Editing a minibinder against HypA

The target was the hydrogenase maturation factor HypA from Psychromonas ingrahamii.

Target sequence: MHELSIAESIIELLEEHAVTHKFKKVTKIILEIGVLAGIEKSALFFCFDVAAQNSLAEGAELLIEDKLAQGVCQNCHLQVTTTGWYEPCPYCGQLLINITEGEQMKIKSLEVEN

Starting binder sequence: VQELDNFNEEGGTGRLLLEDEEIPPGLYSFDDLDEYSFEAFVEFMSKLLKAFWQRLRNAKSEEEKRELYRIFLSVFLHYVREYMRYLLLRRRRA

Computed backbone of the complex, before any changes:
């Protein structure tokens, strides 16, 4: 249950931020998720509801924004964006993209209440 | 990086910008999935269904309800398939 573990980690991070920034409740969370992170977003929506029960984020709105992957083509040396591990370079057509970003998840922003 | 509106007031709201706050990658390792009991699966699926019903109850339009049914069916089947895959891998070890 990969997405449940992620949701539980998000709640822990929110609790840490609540202590640091002195807020009591989270009403909205915007996540940025790399397209190569292997996350089923629909599952994460429901797993977040499960993890948030009896927490500062109970009832919070979760929004997920995709982040396209970044890589460098090893043939033409251009920086490119891509959506998959094994896609051809959009400029030269070679399957030589070295992925540099695309697996990360970030909490982009929160809406909070005191 | 953060922005706060009326946060210092009782009942105030605020927004925090956390552009560099990455979620730790070690917490979504497959190693934590090696032990997956039928009871844990049932408990999880029950909580998932409860979350679905709560969202459905709060839906404002028939279009929202229809979308929730479509999404939940996809998620439900995803976890059923995940559990079936786990059972097949267990049988190979036996």
């Amino acid at each position: 249950m990969h997405e449940l573990s992620i949701a539980e980690s998000i709640i822990e991070l929110l609790e840490e931020h609540a202590v640091t920034h002195k807020f009591k409740k989270v009403t909205k969370i915007i996540l940025e998720i790399g397209v190569l992170a292997g996350i089923e977003k629909s599952a994460l929506f429901f797993c977040f509801d499960v993890a948030a029960q009896n927490s500062l984020a109970e009832g919070a709105e979760l929004l997920i924004e995709d982040k396209l992957a970044q890589g460098v083509c090893q043939n033409c040396h251009l920086q490119v964006t891509t959506t998959g591990w094994y896609e051809p370079c959009p400029y030269c057509g070679q399957l030589l993209i070295n992925i540099t970003e695309g697996e990360q998840m970030k909490i982009k922003s929160l809406e909070v209440e005191n | 990086v953060q922005e706060l509106d009326n946060f210092n007031e009782e009942g105030g709201t605020g927004r925090l910008l956390l552009e560099d706050e990455e979620i730790p990658p070690g917490l979504y390792s497959f190693d934590d999935l090696d032990e997956y009991s039928f009871e844990a699966f049932v408990e999880f699926m029950s909580k998932l269904l409860k979350a679905f019903w709560q969202r459905l109850r709060n839906a404002k339009s028939e279009e929202e309800k229809r979308e929730l049914y479509r999404i939940f069916l996809s998620v439900f089947l995803h976890y059923v398939r995940e559990y079936m895959r786990y059972l097949l891998l267990r049988r190979r070890r036996a």

All structures and binding effects described here were predicted by computation, and none was measured.

1. K47I ranked about level with the starting design, which stayed on as the parent sequence. The edit replaced a flexible, positively charged lysine in the binder's second helix with a branched hydrophobic residue. Neither version could be placed reliably on HypA, so there were no contacts to compare.

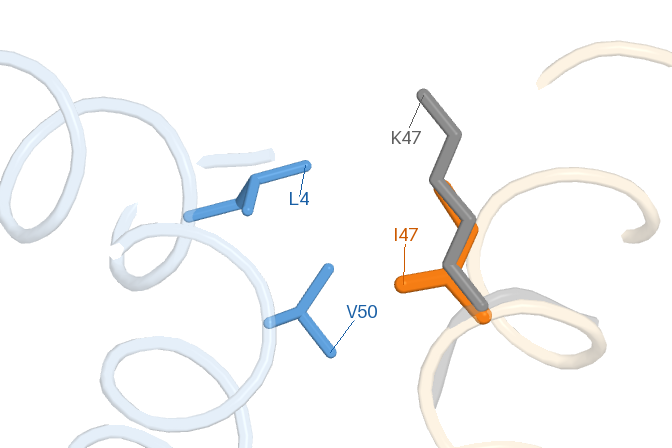
K47I near target L4 and V50, with the old binder laid onto the new pose, the old side chain in gray, the new one in orange and target residues in blue. Each close-up shows one of several predicted models, with close polar atoms joined by dashes; the text follows the consensus of the predictions, so the two can differ.

2. E22S made no appreciable difference to predicted binding and was not kept. In place of an acidic glutamate in a binder loop, the small, neutral serine grazed target L13, M105 and K106. The parent sequence offered no dependable pose for comparison, but such light contact would be expected to contribute little.

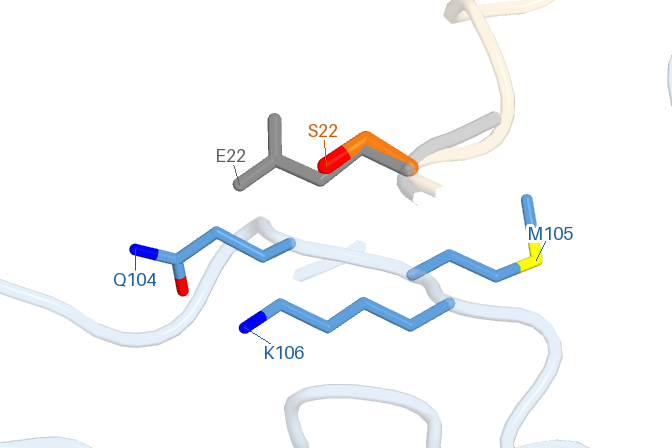
E22S beside target Q104, M105 and K106.

3. I23W/A51R ranked lower than the parent sequence and was dropped. Both edits added bulk to the binder, an indole ring in a loop and a long, charged side chain in the second helix. With the binding geometry uncertain before and after, contacts could not explain the decline, and neither edit could be singled out.

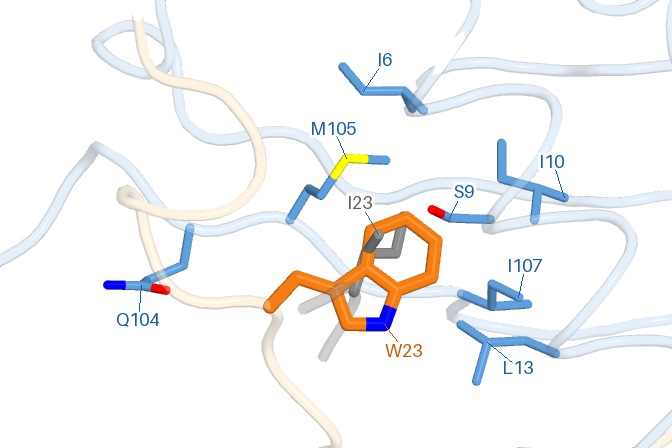
I23W among target I6, S9, I10, L13, M105 and I107.

4. Q2N/F7W left the ranking essentially unchanged and was set aside. At two binder loop positions, it shortened an amide side chain and enlarged an aromatic one, preserving the general chemistry of each. The mutant's placement on the target remained unresolved.

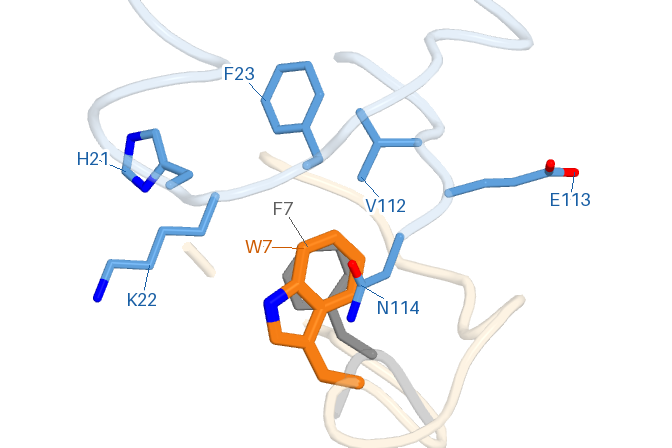
F7W with target H21, K22, F23 and V112 through N114.

5. F7I was comparable to the parent sequence by the score, so F7 stayed. The isoleucine in this binder loop rested against target F23, V112, E113 and N114, with a backbone hydrogen bond to N114. An aliphatic residue could thus be accommodated beside the target's C terminus, although it brought no evident advantage.

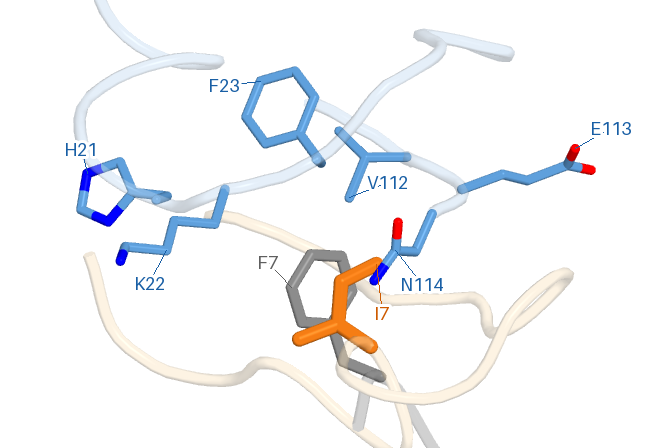
F7I beside target F23, V112, E113 and N114.

6. L33R was predicted to leave binding much as it was and was not adopted. Exchanging leucine for arginine in the binder's first helix was a substantial chemical change, but the arginine made no lasting contact with HypA. Its position away from the interface may explain the indifference.

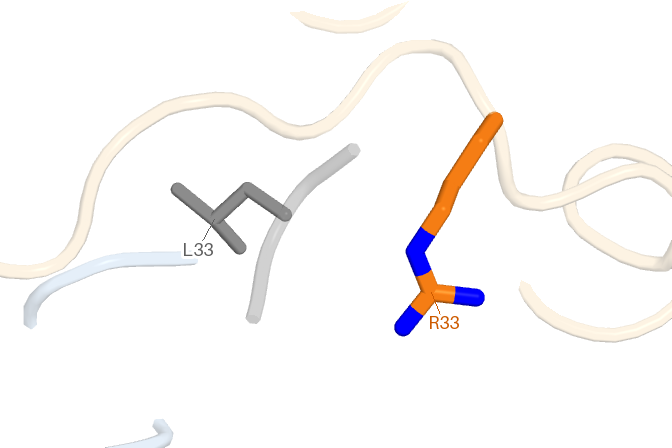
L33R with the old binder laid onto the new pose and no target residue close enough to draw.

7. L18N/E19R ranked alongside the parent sequence, which was retained. The edits made a hydrophobic position in the binder's strand polar and reversed the charge of the adjoining loop residue. Neither design had a trustworthy pose, so the tie said little about what these positions would need in a formed interface.

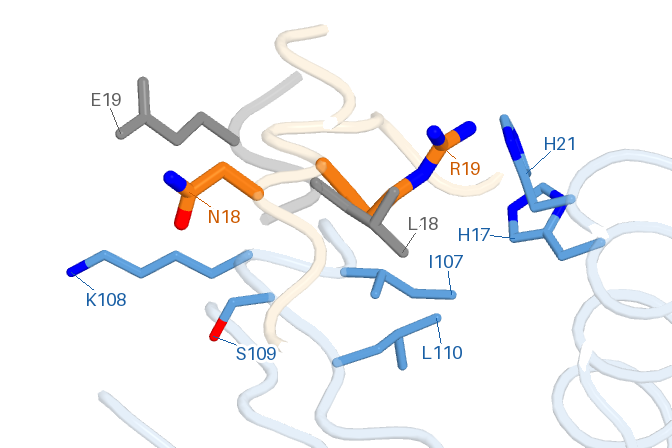
L18N/E19R near target H17, H21 and I107 through L110, with the old binder laid onto the new pose.

8. G12N/E82D had no clear effect on expected affinity, and neither edit was kept. N12, in the binder's strand, lay against target N114, and their backbones shared a hydrogen bond, an interaction that does not require an asparagine side chain. The shortened acid D82, in the binder's third helix, found no consistent partner on the target.

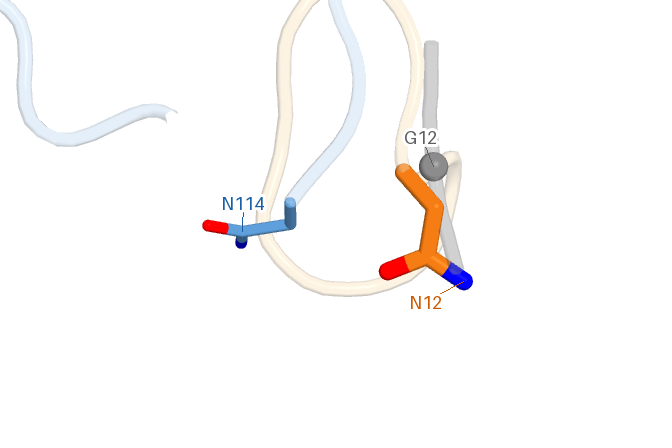
G12N next to target N114.

9. G26K was predicted to strengthen binding greatly, and this mutant became the parent sequence. The binder now had a well-defined placement on HypA, yet the new loop lysine made no persistent contact with it, so direct contacts did not explain the gain. Glycine allows backbone conformations that other residues disfavor, and replacing it may have restricted the loop usefully. The added positive charge could also have mattered. Whatever the mechanism, the gain belonged to this single edit.

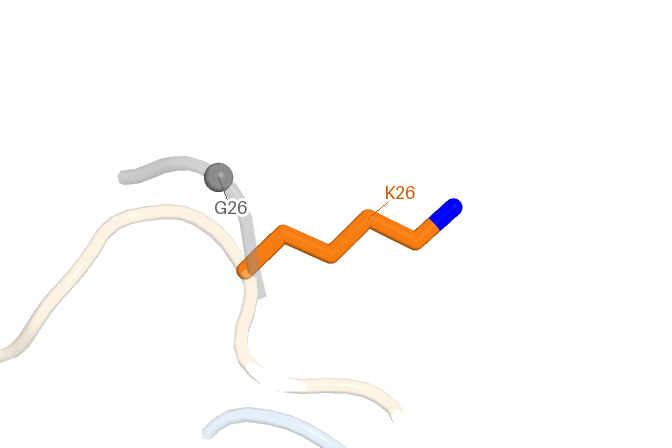
G26K, with no target residue near enough to be drawn.

10. F52D/R55F ranked far lower than the new parent sequence and was discarded. In the binder's second helix, F52 had leaned on target F46, while R55 had lain against target F45 and F46 and formed a salt bridge with D49. Arginine suits such a site because it offers both a packing surface and a positive charge. The mutant lost its reliable pose. Placing an acid beside an aromatic patch and removing the salt bridge were both plausible causes, but they were not tested separately.

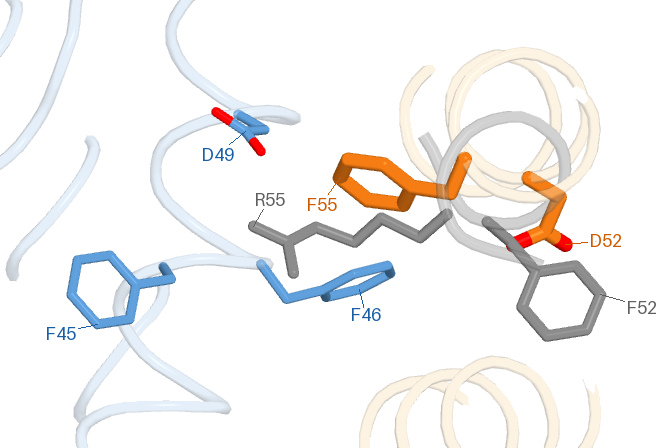
F52D/R55F facing target F45, F46 and D49.

11. F7M was neither superior nor inferior by the score and was not carried forward. Binder F7 had touched target K22, F23, V112, E113 and N114. Methionine kept only V112 and N114, including the backbone hydrogen bond to N114, and binder G11 lost its main-chain bond to that same residue. That these losses carried no clear cost suggested a forgiving edge of the interface.

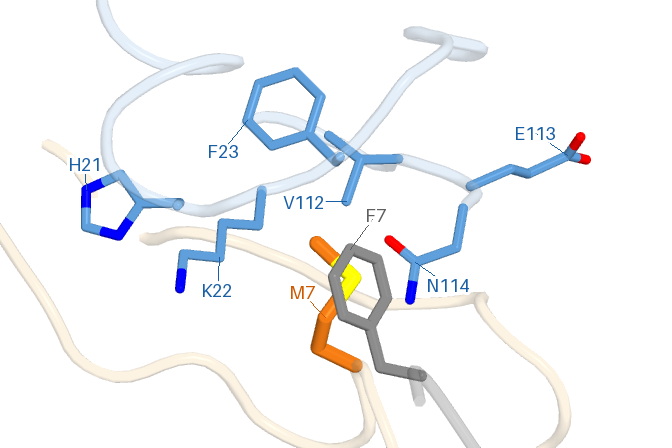
F7M near target K22, F23 and V112 through N114.

12. I23L/V75F was expected to reduce affinity sharply and was rejected. Binder loop residue I23 had nestled against target I10, L13, M105, K106 and I107, pairing its backbone with M105, and leucine preserved all of this except the K106 contact. In the binder's third helix, V75 had met target M1 and F46, and phenylalanine reached A43 and C47 as well. Binder Y79 gained contact with target L4, but binder F7 lost target K22 and E113, and binder G11 lost its backbone bond to N114. The larger ring may have shifted the binder, or leucine may have fitted its site less well. Either way, new contacts did not guarantee a higher rank.

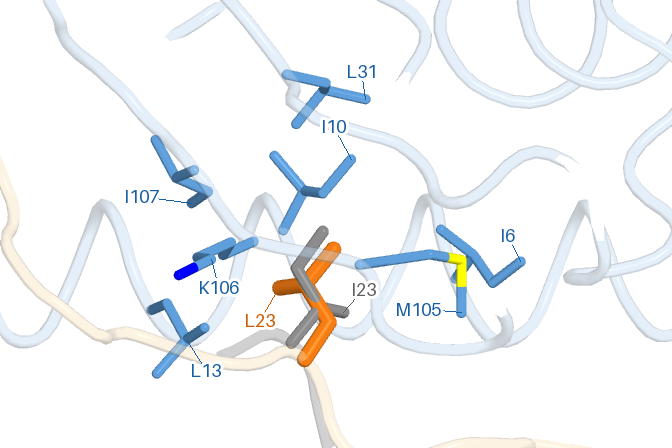
I23L among target I6, I10, L13, L31, M105, K106 and I107.

13. R15W/F72M proved far inferior by the score, leaving the parent sequence in place. R15, in the binder's strand, had only brushed target L110 and E111, whereas F72, in the third helix, had sat against target F46. The mutant could no longer be positioned with confidence. Loss of aromatic packing at F46 was one possible reason, although a bulky tryptophan or the lost charge on the strand could equally have contributed.

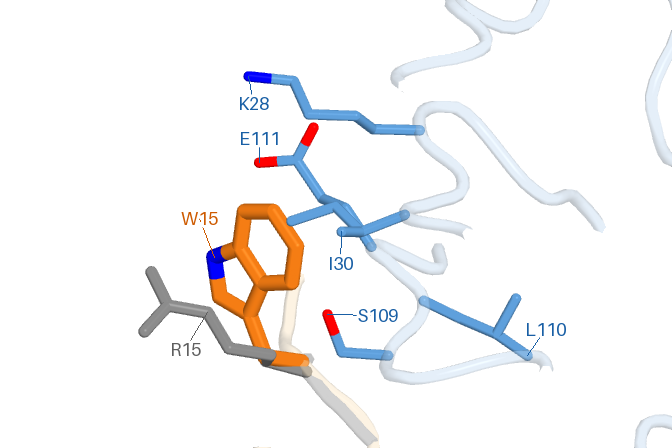
R15W near target K28, I30, S109, L110 and E111.

14. I23L/K47R was predicted to weaken binding severely and was not kept. Before the edits, binder I23 had occupied the hydrophobic site around target I10, L13, M105 and I107, and binder K47 had contacted target V50 and Q53, with a backbone hydrogen bond to Q53. Although both substitutions were conservative, no dependable pose remained. I23L had now appeared in two large declines, hinting that the site preferred isoleucine's branching close to the backbone, but the edit was never tested alone.

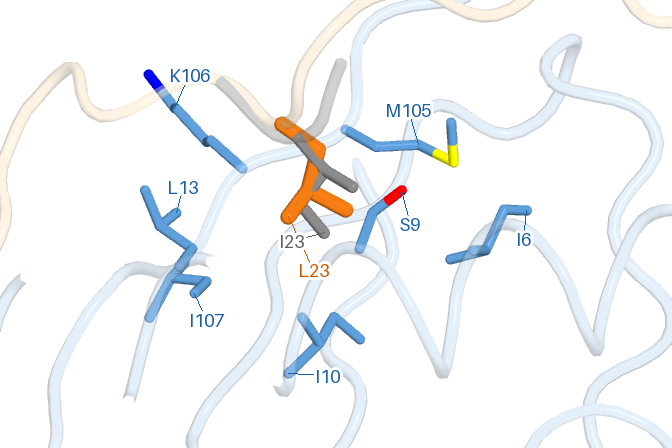
I23L with target I6, S9, I10, L13 and M105 through I107.

15. K47R/H78D ranked lower, and the parent sequence again stood. Binder R47 retained the packing and backbone hydrogen bond with target Q53 but lost V50. In the binder's third helix, H78 had touched target M1 and hydrogen-bonded to its backbone, whereas aspartate kept the touch without the bond. Binder L68 also lost contact with target F46. These losses could together have loosened the hold of the two helices. K47R had featured in two declines as well, though always with another edit.

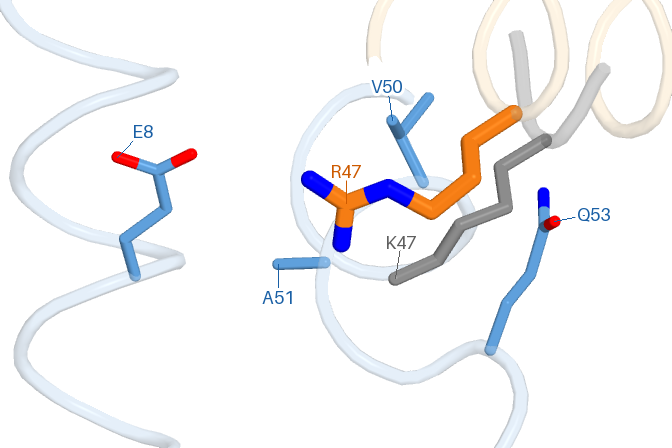
K47R beside target E8, V50, A51 and Q53.

16. L18F/P24R was expected to enhance affinity, and both edits joined G26K in the parent sequence. In the binder's strand, F18 preserved leucine's contacts with target H17, I107 and L110 and its backbone pairing with K108, while adding packing against K108. In the loop, P24 had only skimmed target S9 and L13, whereas R24 made a backbone hydrogen bond to S9. Nearby, binder E21 gained contact with target I107 and binder P25 with target H2 and I6, although binder E22 lost target K106. The broader ring may have covered its site more fully, and removing proline may have let the loop settle closer, but the credit could not be divided.

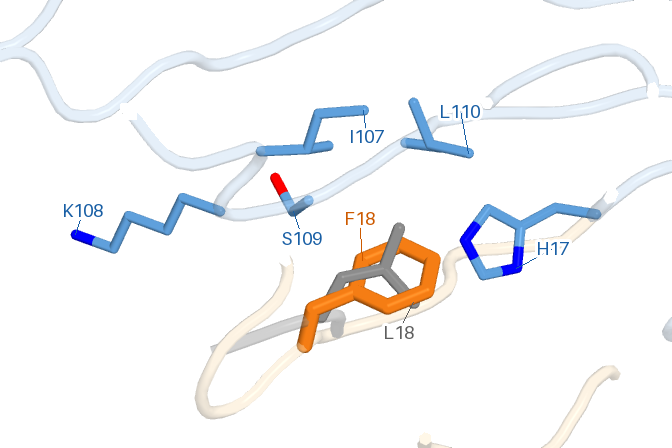
L18F against target H17, I107, K108, S109 and L110.

17. E3H/F7W ranked about the same as the updated parent sequence and was not adopted. Binder loop position 3 had no sustained contact with HypA as either glutamate or histidine. Binder W7 met target F23, V112, E113 and N114, just as phenylalanine had. The larger ring found no additional partner, consistent with the tolerance seen earlier at this position.

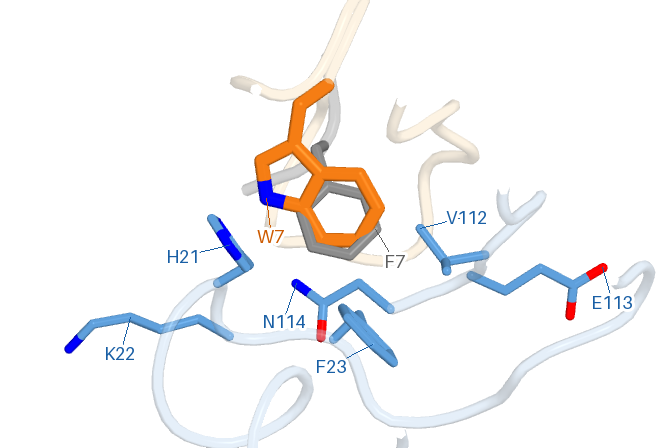
F7W alongside target F23, V112, E113 and N114.

The best design overall was mutant 16, which carried L18F/P24R/G26K. It ranked far higher than the starting design, and its interface was predicted with confidence.

Final binder sequence: VQELDNFNEEGGTGRLLFEDEEIRPKLYSFDDLDEYSFEAFVEFMSKLLKAFWQRLRNAKSEEEKRELYRIFLSVFLHYVREYMRYLLLRRRRA

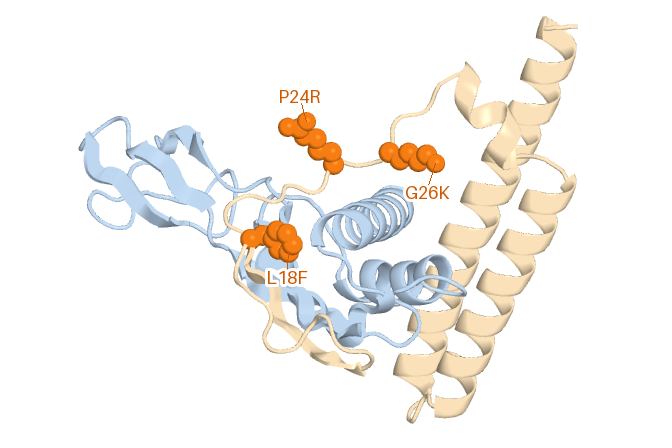
The whole final complex, with the target in pale blue, the binder in pale orange and the side chains changed by L18F/P24R/G26K as orange spheres.

The predictions favored a binder that paired a strand with HypA's C-terminal strand. Binder G12, G14, L16 and F18 made main-chain hydrogen bonds with target N114, V112, L110 and K108, respectively, and loop residues E21 and I23 continued the pairing to I107 and M105. Hydrophobic side chains reinforced it: leucine at binder position 16, phenylalanine at 18 and isoleucine at 23. An acid at binder position 20 complemented target K106.

In the adjoining loop, the predictions favored lysine over glycine at binder position 26, the only edit to bring a gain on its own. In the final complex, K26 formed a salt bridge with target E12 and, like binder R24, a backbone hydrogen bond to target S9. Those lysine contacts were not evident when the edit first appeared, so they may not account for its original benefit.

On the binder's helices, the favored arrangement surrounded target F46 with nonpolar side chains, namely L48, A51, F52, L68, I71, F72 and V75. Polar partners bordered this patch, with binder R55 and R70 pairing with target D49 and E40, binder K47 meeting target Q53, and binder H78 bonding to the backbone of target M1.

The predictions argued against combinations that replaced binder I23, changed the residues around target F46 in size, charge or aromatic character, or altered K47 together with H78. Each of those warnings came from paired edits, so none established the fault of a single residue. Binder position 7 accepted several hydrophobic side chains with little change, whereas the modelled interface fared best with I23 and the cluster around target F46 left intact.